The target was the FeS cluster biogenesis domain-containing protein from bacteria.

Target sequence: MSATTVPTVAINLSANAAEEVKKFMSDEEGLPETAGLRVRVIPGGCSGFQYSLNIEEESRQGDYIMDEHGVRLFIDMFSAQYLNGVVIDYVTNVMGSGFTFTNPNATGSCGCGSSFTA

Starting minibinder sequence: DEPWRLDERRVMPIRVYELEGGERVYDVNVMFAARSGKRRYFMVFVFFRPEADYAGLSEEEIIAEILREARARAERILEELNREAAQ

The predicted pose of the binder on its target:
């Protein structure tokens, strides 16, 4: 067991989001047991964040690897800088269902959101 | 392998906040889902845009502009994914 597992990203994948990811993974045929959810921050210059999620069959060199509610997460080194404290949830409401990304360090005021420009 | 294509757009309820000093800011969250066969790719855009950036536009026009920007960005990301997959 390597002691180098310590650099973790304080990202949170909610139980709801994990269940939804597991459903998507079960729909893909031939996924190896090494598969996981790739989480990326896509750089942008417009006072906002862009995130992506997809299933990958294995980690890539240099990934941060972690497990949340039975879902393995792969996070590249560049994205990790922007994901600390982020919560990924899956919400269902009258407007429909979808993944959301929120940063709990942002208060109820708008100021905290703008401090995370990529 | 099939090309990645946009499959779905989901706009979360849009919020308007007031900053310290009284400036209004639009908080727009939109997800695009893309598909390549059975594979999925989700893109979530979180925009935090001051109303002042859109002087002269109605709320409806501001929201439409933000969503057009999001779609254009999503399409560019898919073009890049498809370009990489073709290599």
């Amino acid at each position: 067991m390597s002691a180098t597992t310590v650099p973790t990203v304080a990202i949170n994948l909610s139980a709801n989001a994990a269940e939804e990811v597991k459903k998507f993974m079960s729909d893909e045929e031939g996924l190896p047991e090494t598969a996981g959810l790739r989480v990326r921050v896509i750089p942008g210059g417009c006072s906002g964040f862009q995130y992506s999620l997809n299933i990958e069959e294995e980690s890539r060199q240099g990934d941060y690897i972690m497990d949340e509610h039975g879902v393995r997460l792969f996070i590249d080194m560049f994205s990790a800088q922007y994901l600390n404290g982020v919560v990924i949830d899956y919400v269902t409401n009258v407007m429909g269902s979808g993944f959301t990304f929120t940063n709990p360090n942002a208060t109820g005021s708008c100021g905290c959101g703008s401090s995370f420009t990529a | 392998d099939e090309p990645w294509r946009l499959d779905e757009r989901r706009v979360m309820p849009i919020r308007v906040y007031e900053l310290e000093g009284g400036e209004r800011v639009y908080d727009v969250n939109v997800m695009f889902a893309a598909r390549s066969g059975k594979r999925r790719y989700f893109m979530v855009f979180v925009f935090f845009r001051p109303e002042a950036d859109y002087a002269g536009l109605s709320e409806e026009e501001i929201i439409a502009e933000i969503l057009r920007e999001a779609r254009a960005r999503a399409e560019r990301i898919l073009e890049e994914l498809n370009r990489e997959a073709a290599q």

All structures and outcomes were computed, not measured by experiment.

The first design, carrying p.Met43Tyr, was predicted to bind far worse than the starting binder. Met43, on the binder's fourth strand, had only grazed target Tyr51 and Ser52. The new tyrosine rested against Ser52, while binder Tyr41 lost both its hydrogen bond and its packing with that serine. The bulky ring probably displaced a useful neighbor.

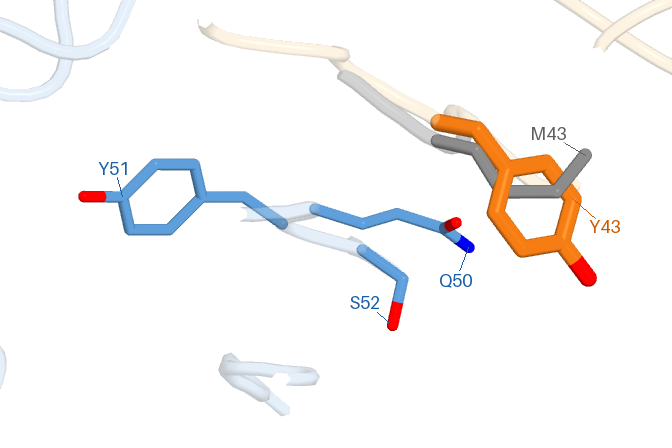
The p.Met43Tyr change, with the old side chain in gray, the new one in orange, and target Gln50, Tyr51 and Ser52 in blue. Only one of the repeated predictions is pictured each time, with dashes for its possible hydrogen bonds; only those that persist from model to model count as bonds in the text.

With p.Phe47His, modelled binding held about steady. On the same strand, histidine turned a glancing contact with target Ser47 into a hydrogen bond to its backbone. Binder Glu69 also bonded to Ser47, and binder Asn29 to the backbone of target Phe101. These bonds may only have repaid the cost of shedding water, and the change was not kept.

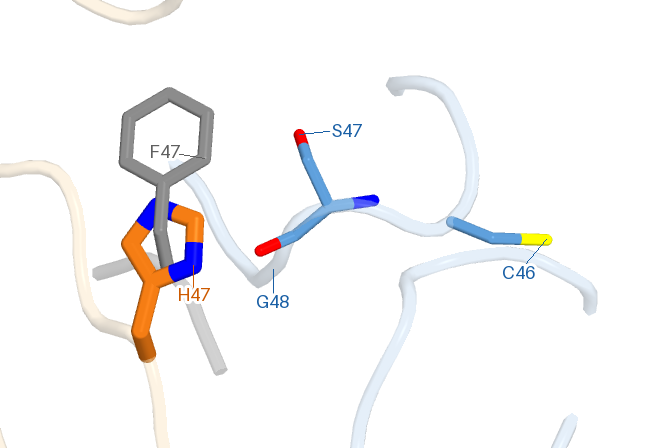
The p.Phe47His change beside target Cys46, Ser47 and Gly48.

The binder carrying p.Val44Leu fell far short of the starting design in predicted binding. Val44 had paired its backbone with target Tyr51 and laid its side chain against target Phe101. The variant could not be placed reliably, so its contacts were unknown. Valine's compact, beta-branched shape favors strands and may have fitted where the longer leucine could not.

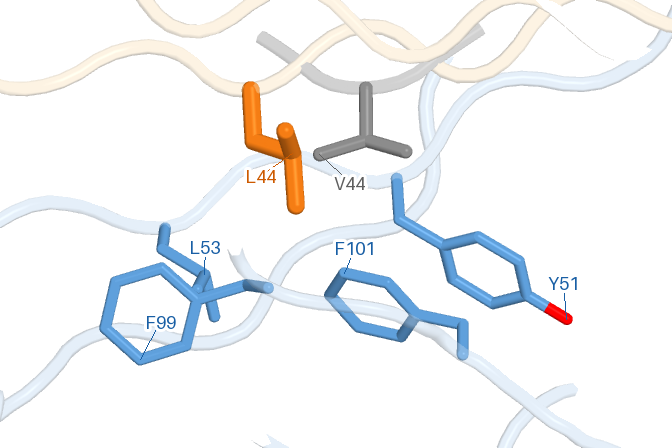
The p.Val44Leu change with target Tyr51, Leu53, Phe99 and Phe101.

Under p.Arg39His and p.Val46Ile, computed binding was severely impaired. Binder Arg39 had merely brushed target Glu28, whereas Val46, farther along the fourth strand, had shared a backbone hydrogen bond with target Phe49 and leaned on target Tyr51. No dependable bound structure emerged to explain the loss, and neither change could be blamed alone.

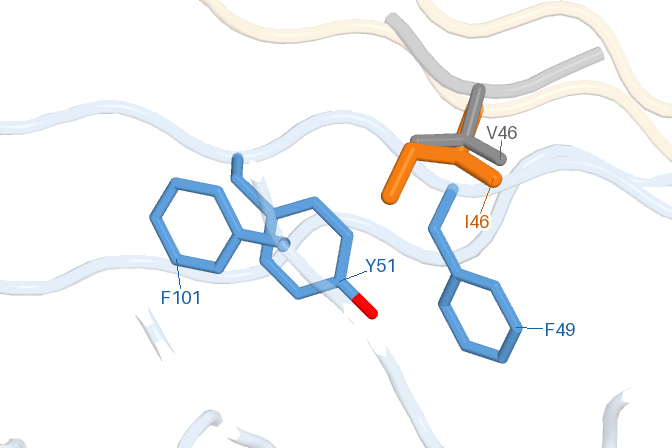
The p.Val46Ile change with target Phe49, Tyr51 and Phe101.

According to the prediction, the design with p.Pro13Leu and p.Phe48Tyr bound about as well as the starting binder. Both positions had been marginal to the interface. Leu13, in a binder loop, now met target Thr100, and Tyr48, on the fourth strand, met target Ala106. Binder Asn29 bonded to the backbone of target Phe101, but binder Met31 lost its contact with target Phe99. Gains and losses perhaps cancelled, and the pair was set aside.

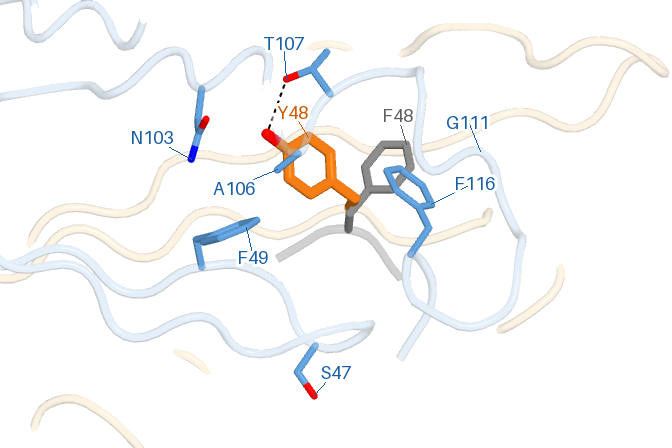
The p.Phe48Tyr change near target Phe49, Ala106 and Thr107.

In this model, p.Tyr17Ile with p.Tyr41Gln appeared to weaken binding. Binder position 17 made no lasting contact in either form. Tyr41 had hydrogen-bonded to target Ser52 and covered both it and Asn54, a surface that glutamine scarcely reached. Binder Arg10 also slipped from target Gly96. These losses seemingly outweighed new hydrogen bonds from binder Arg15 and Asn29.

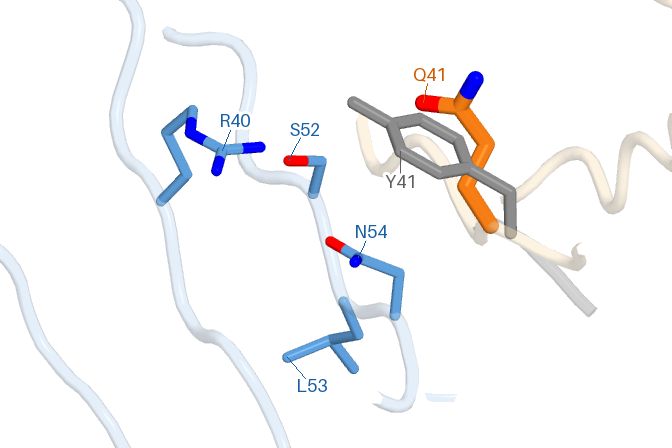
The p.Tyr41Gln change opposite target Ser52, Leu53 and Asn54.

The next design, carrying p.Met12Phe and p.Arg73His, was predicted to bind better than the starting binder. The binder's loop methionine had touched only target Thr100, but phenylalanine spread across Val91, Gly98, Phe99 and Thr100. A flat ring suits the exposed backbone around a glycine. His73, on the binder's helix, only skimmed target Ser47, while binder Asn29 and Phe48 gained contacts. Phe12 was the likelier contributor, although it was not tested alone. Both changes were carried forward.

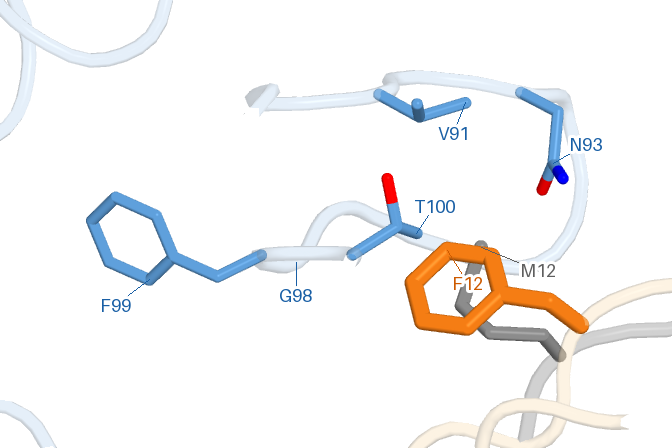
The p.Met12Phe change with target Val91, Gly98, Phe99 and Thr100.

With p.Phe48Tyr and p.Ile63Lys, modelled binding rose above that of the best design so far. Binder Phe48 had lain against target Gly108, whereas tyrosine engaged Phe49, Ala106 and Thr107, a partly polar patch plausibly suited to a hydroxyl-bearing ring. Binder position 63, on the helix, had no stable target contact before or after. Since Tyr48 had earlier appeared in a neutral pair, the gain could have depended on the new background or on Lys63. Both changes were kept.

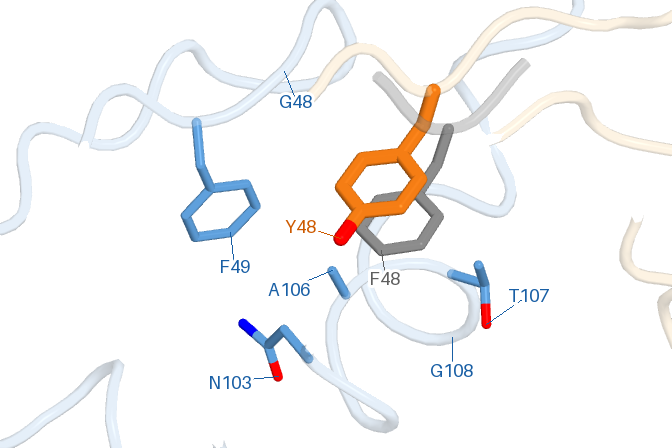
The p.Phe48Tyr change among target Phe49, Ala106, Thr107 and Gly108.

The binder carrying p.Arg15Gly and p.Met31Gln greatly underperformed the best design so far in predicted binding. Glycine, on the second strand, erased the arginine's hydrogen bonds to target Thr102 and the Phe101 backbone. Glutamine, on the third, stayed against target Gly98 but exchanged nonpolar contact with Phe99 for a bond to its backbone. Binder Phe12 and Val44 also lost hold of Phe99. Poorer hydrophobic packing and a strand loosened by glycine could both have contributed.

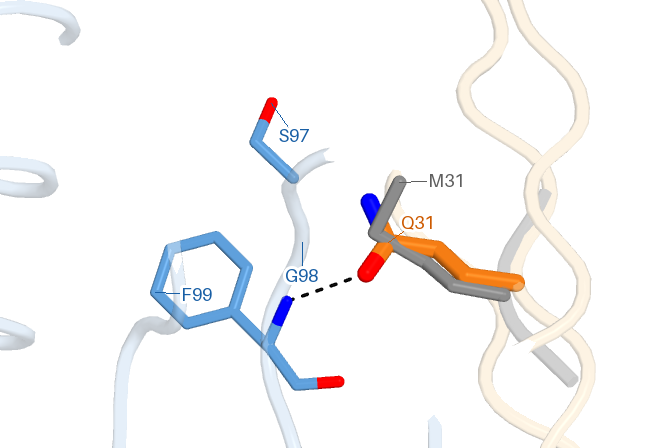
The p.Met31Gln change beside target Ser97, Gly98 and Phe99.

Computed binding under p.Tyr41Asn was sharply reduced. Asparagine preserved the hydrogen bond to target Ser52 but gave up the packing against Ser52 and Asn54. Although binder Arg10 and Arg39 also altered their contacts, this single change suggested that a hydrogen bond could not substitute for the ring's broad surface.

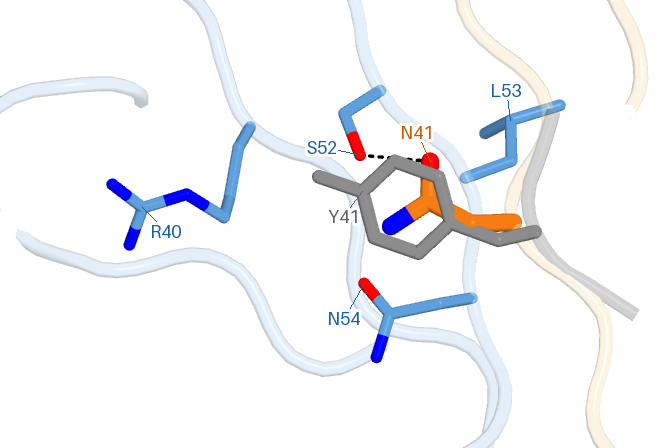
The p.Tyr41Asn change with target Arg40, Ser52 and Asn54.

According to the prediction, the design with p.Arg39Phe and p.Arg40Glu bound far worse than the best design so far. On the binder's fourth strand, position 39 still touched target Glu28 and position 40 still touched target Phe24, so these contacts did not explain the result. Removing two positive charges and adding a negative one near the acidic Glu28 may have been unfavorable.

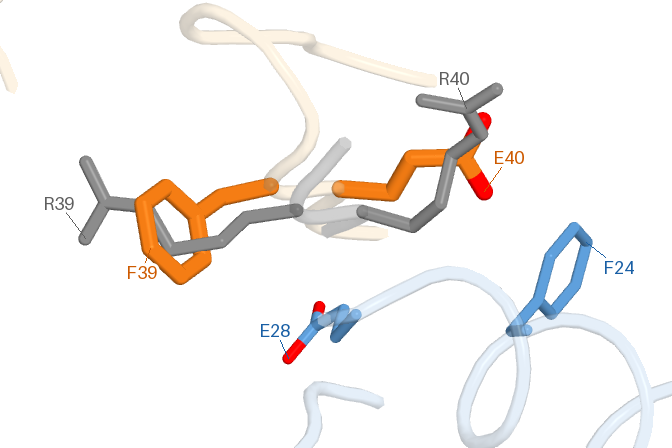
The p.Arg39Phe and p.Arg40Glu changes near target Phe24 and Glu28.

In this model, p.Arg10Met with p.Tyr41Gln appeared to leave the binder worse at holding its target. Arg10, on the first strand, had hydrogen-bonded to target Asn93 and the Gly96 backbone, whereas methionine offered only packing against Met95 and Gly96. Binder Gln41 retained target Asn54 but lost Ser52. The decline agreed with the earlier replacements of Tyr41, though either change could have contributed.

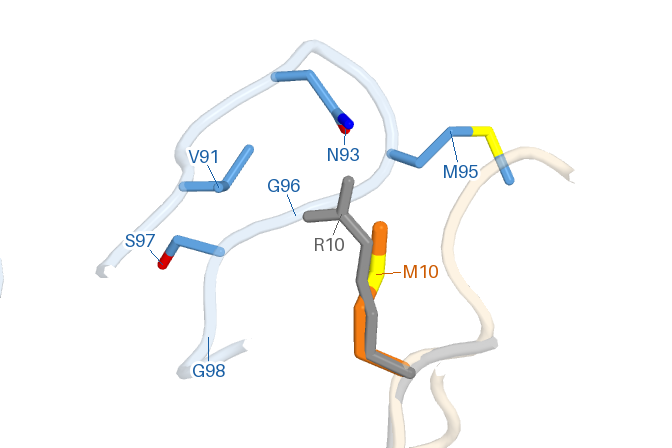
The p.Arg10Met change beside target Asn93, Met95 and Gly96.

The design carrying p.Ile77Thr was predicted to bind better than the best design so far. From the binder's helix, isoleucine had pressed against target Gln50, and threonine formed a hydrogen bond with it instead. A small hydroxyl-bearing side chain probably complemented the glutamine amide better than hydrocarbon had. The change was carried forward.

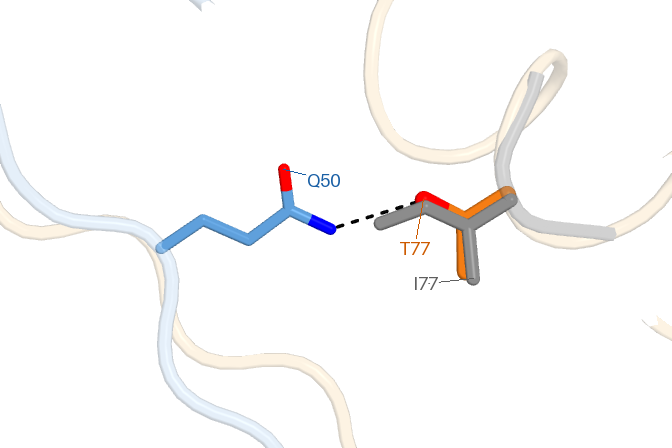
The p.Ile77Thr change facing target Gln50.

With p.Tyr41Val and p.Phe42Val, modelled binding dropped. Binder Val41 touched target Asn54 but no longer Ser52. Binder Val42 retained its contacts with target Phe24 and Phe99 and its backbone bond to Leu53, yet no longer packed against that leucine. The strands remained paired, and the smaller side chains apparently cost more than binder Phe47 and Arg49 recovered through new contacts with target Ser47.

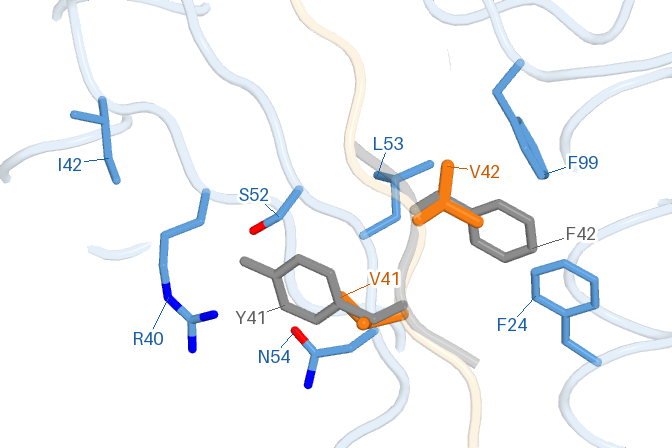
The p.Tyr41Val and p.Phe42Val changes with target Phe24, Ser52, Leu53, Asn54 and Phe99.

The binder carrying p.Val46Tyr trailed the best design so far in predicted binding. Tyrosine kept the valine's backbone bond to target Phe49 and its contact with Tyr51, and added packing against target Phe49, Thr102, Asn103 and Ala106. The wider contact did not account for the decline, although fitting a large ring here may have strained the paired strands.

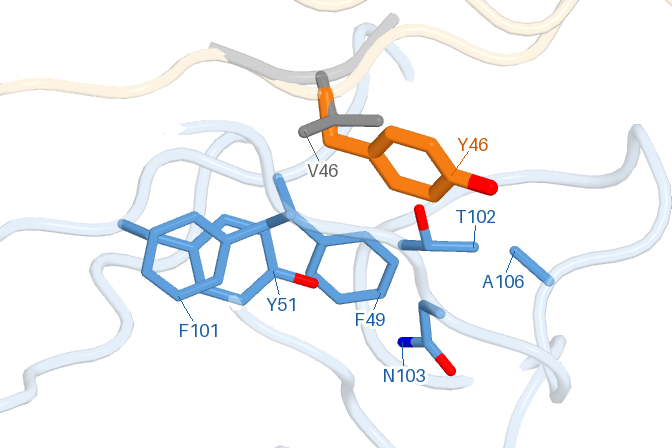
The p.Val46Tyr change among target Phe49, Tyr51, Thr102, Asn103 and Ala106.

Under p.Glu2Ser and p.Arg10His, computed binding was essentially preserved. Binder position 2, in a loop, made no persistent target contact either way. Arg10 had lain along target Gly96 and Ser97 and bonded to the Ser97 backbone, while histidine settled against Met95 and Gly96. That hydrogen bond thus seemed dispensable, but neither change was adopted.

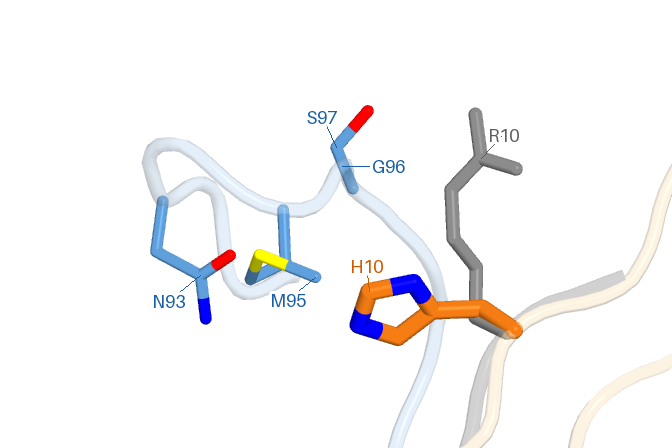
The p.Arg10His change near target Met95, Gly96 and Ser97.

The best design overall combined p.Met12Phe, p.Phe48Tyr, p.Ile63Lys, p.Arg73His and p.Ile77Thr. It was predicted to bind far better than the starting binder, with a confidently modelled interface.

Final sequence: DEPWRLDERRVFPIRVYELEGGERVYDVNVMFAARSGKRRYFMVFVFYRPEADYAGLSEEEIKAEILREARAHAERTLEELNREAAQ

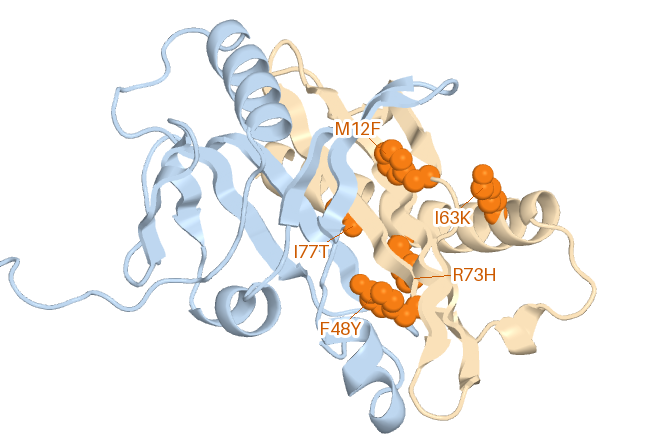
The final complex, with the target in pale blue, the binder in pale orange and the changed side chains as orange spheres.

The predictions favored a binder whose fourth strand paired, through the backbones of positions 42, 44, 46 and 48, with target Leu53, Tyr51, Phe49 and Ser47. Along that binder strand they preferred compact valines at 44 and 46 and aromatic rings at 41, 42 and 48. Elsewhere they favored hydrophobic binder residues, Phe12 and Met31, over target Gly98 and Phe99, and a small hydrogen-bonding partner at binder position 77 for target Gln50. They disfavored the larger side chains tried at binder positions 43, 44 and 46, every tested replacement of Tyr41, and the paired changes that removed Arg15 with Met31 or Arg39 with Arg40.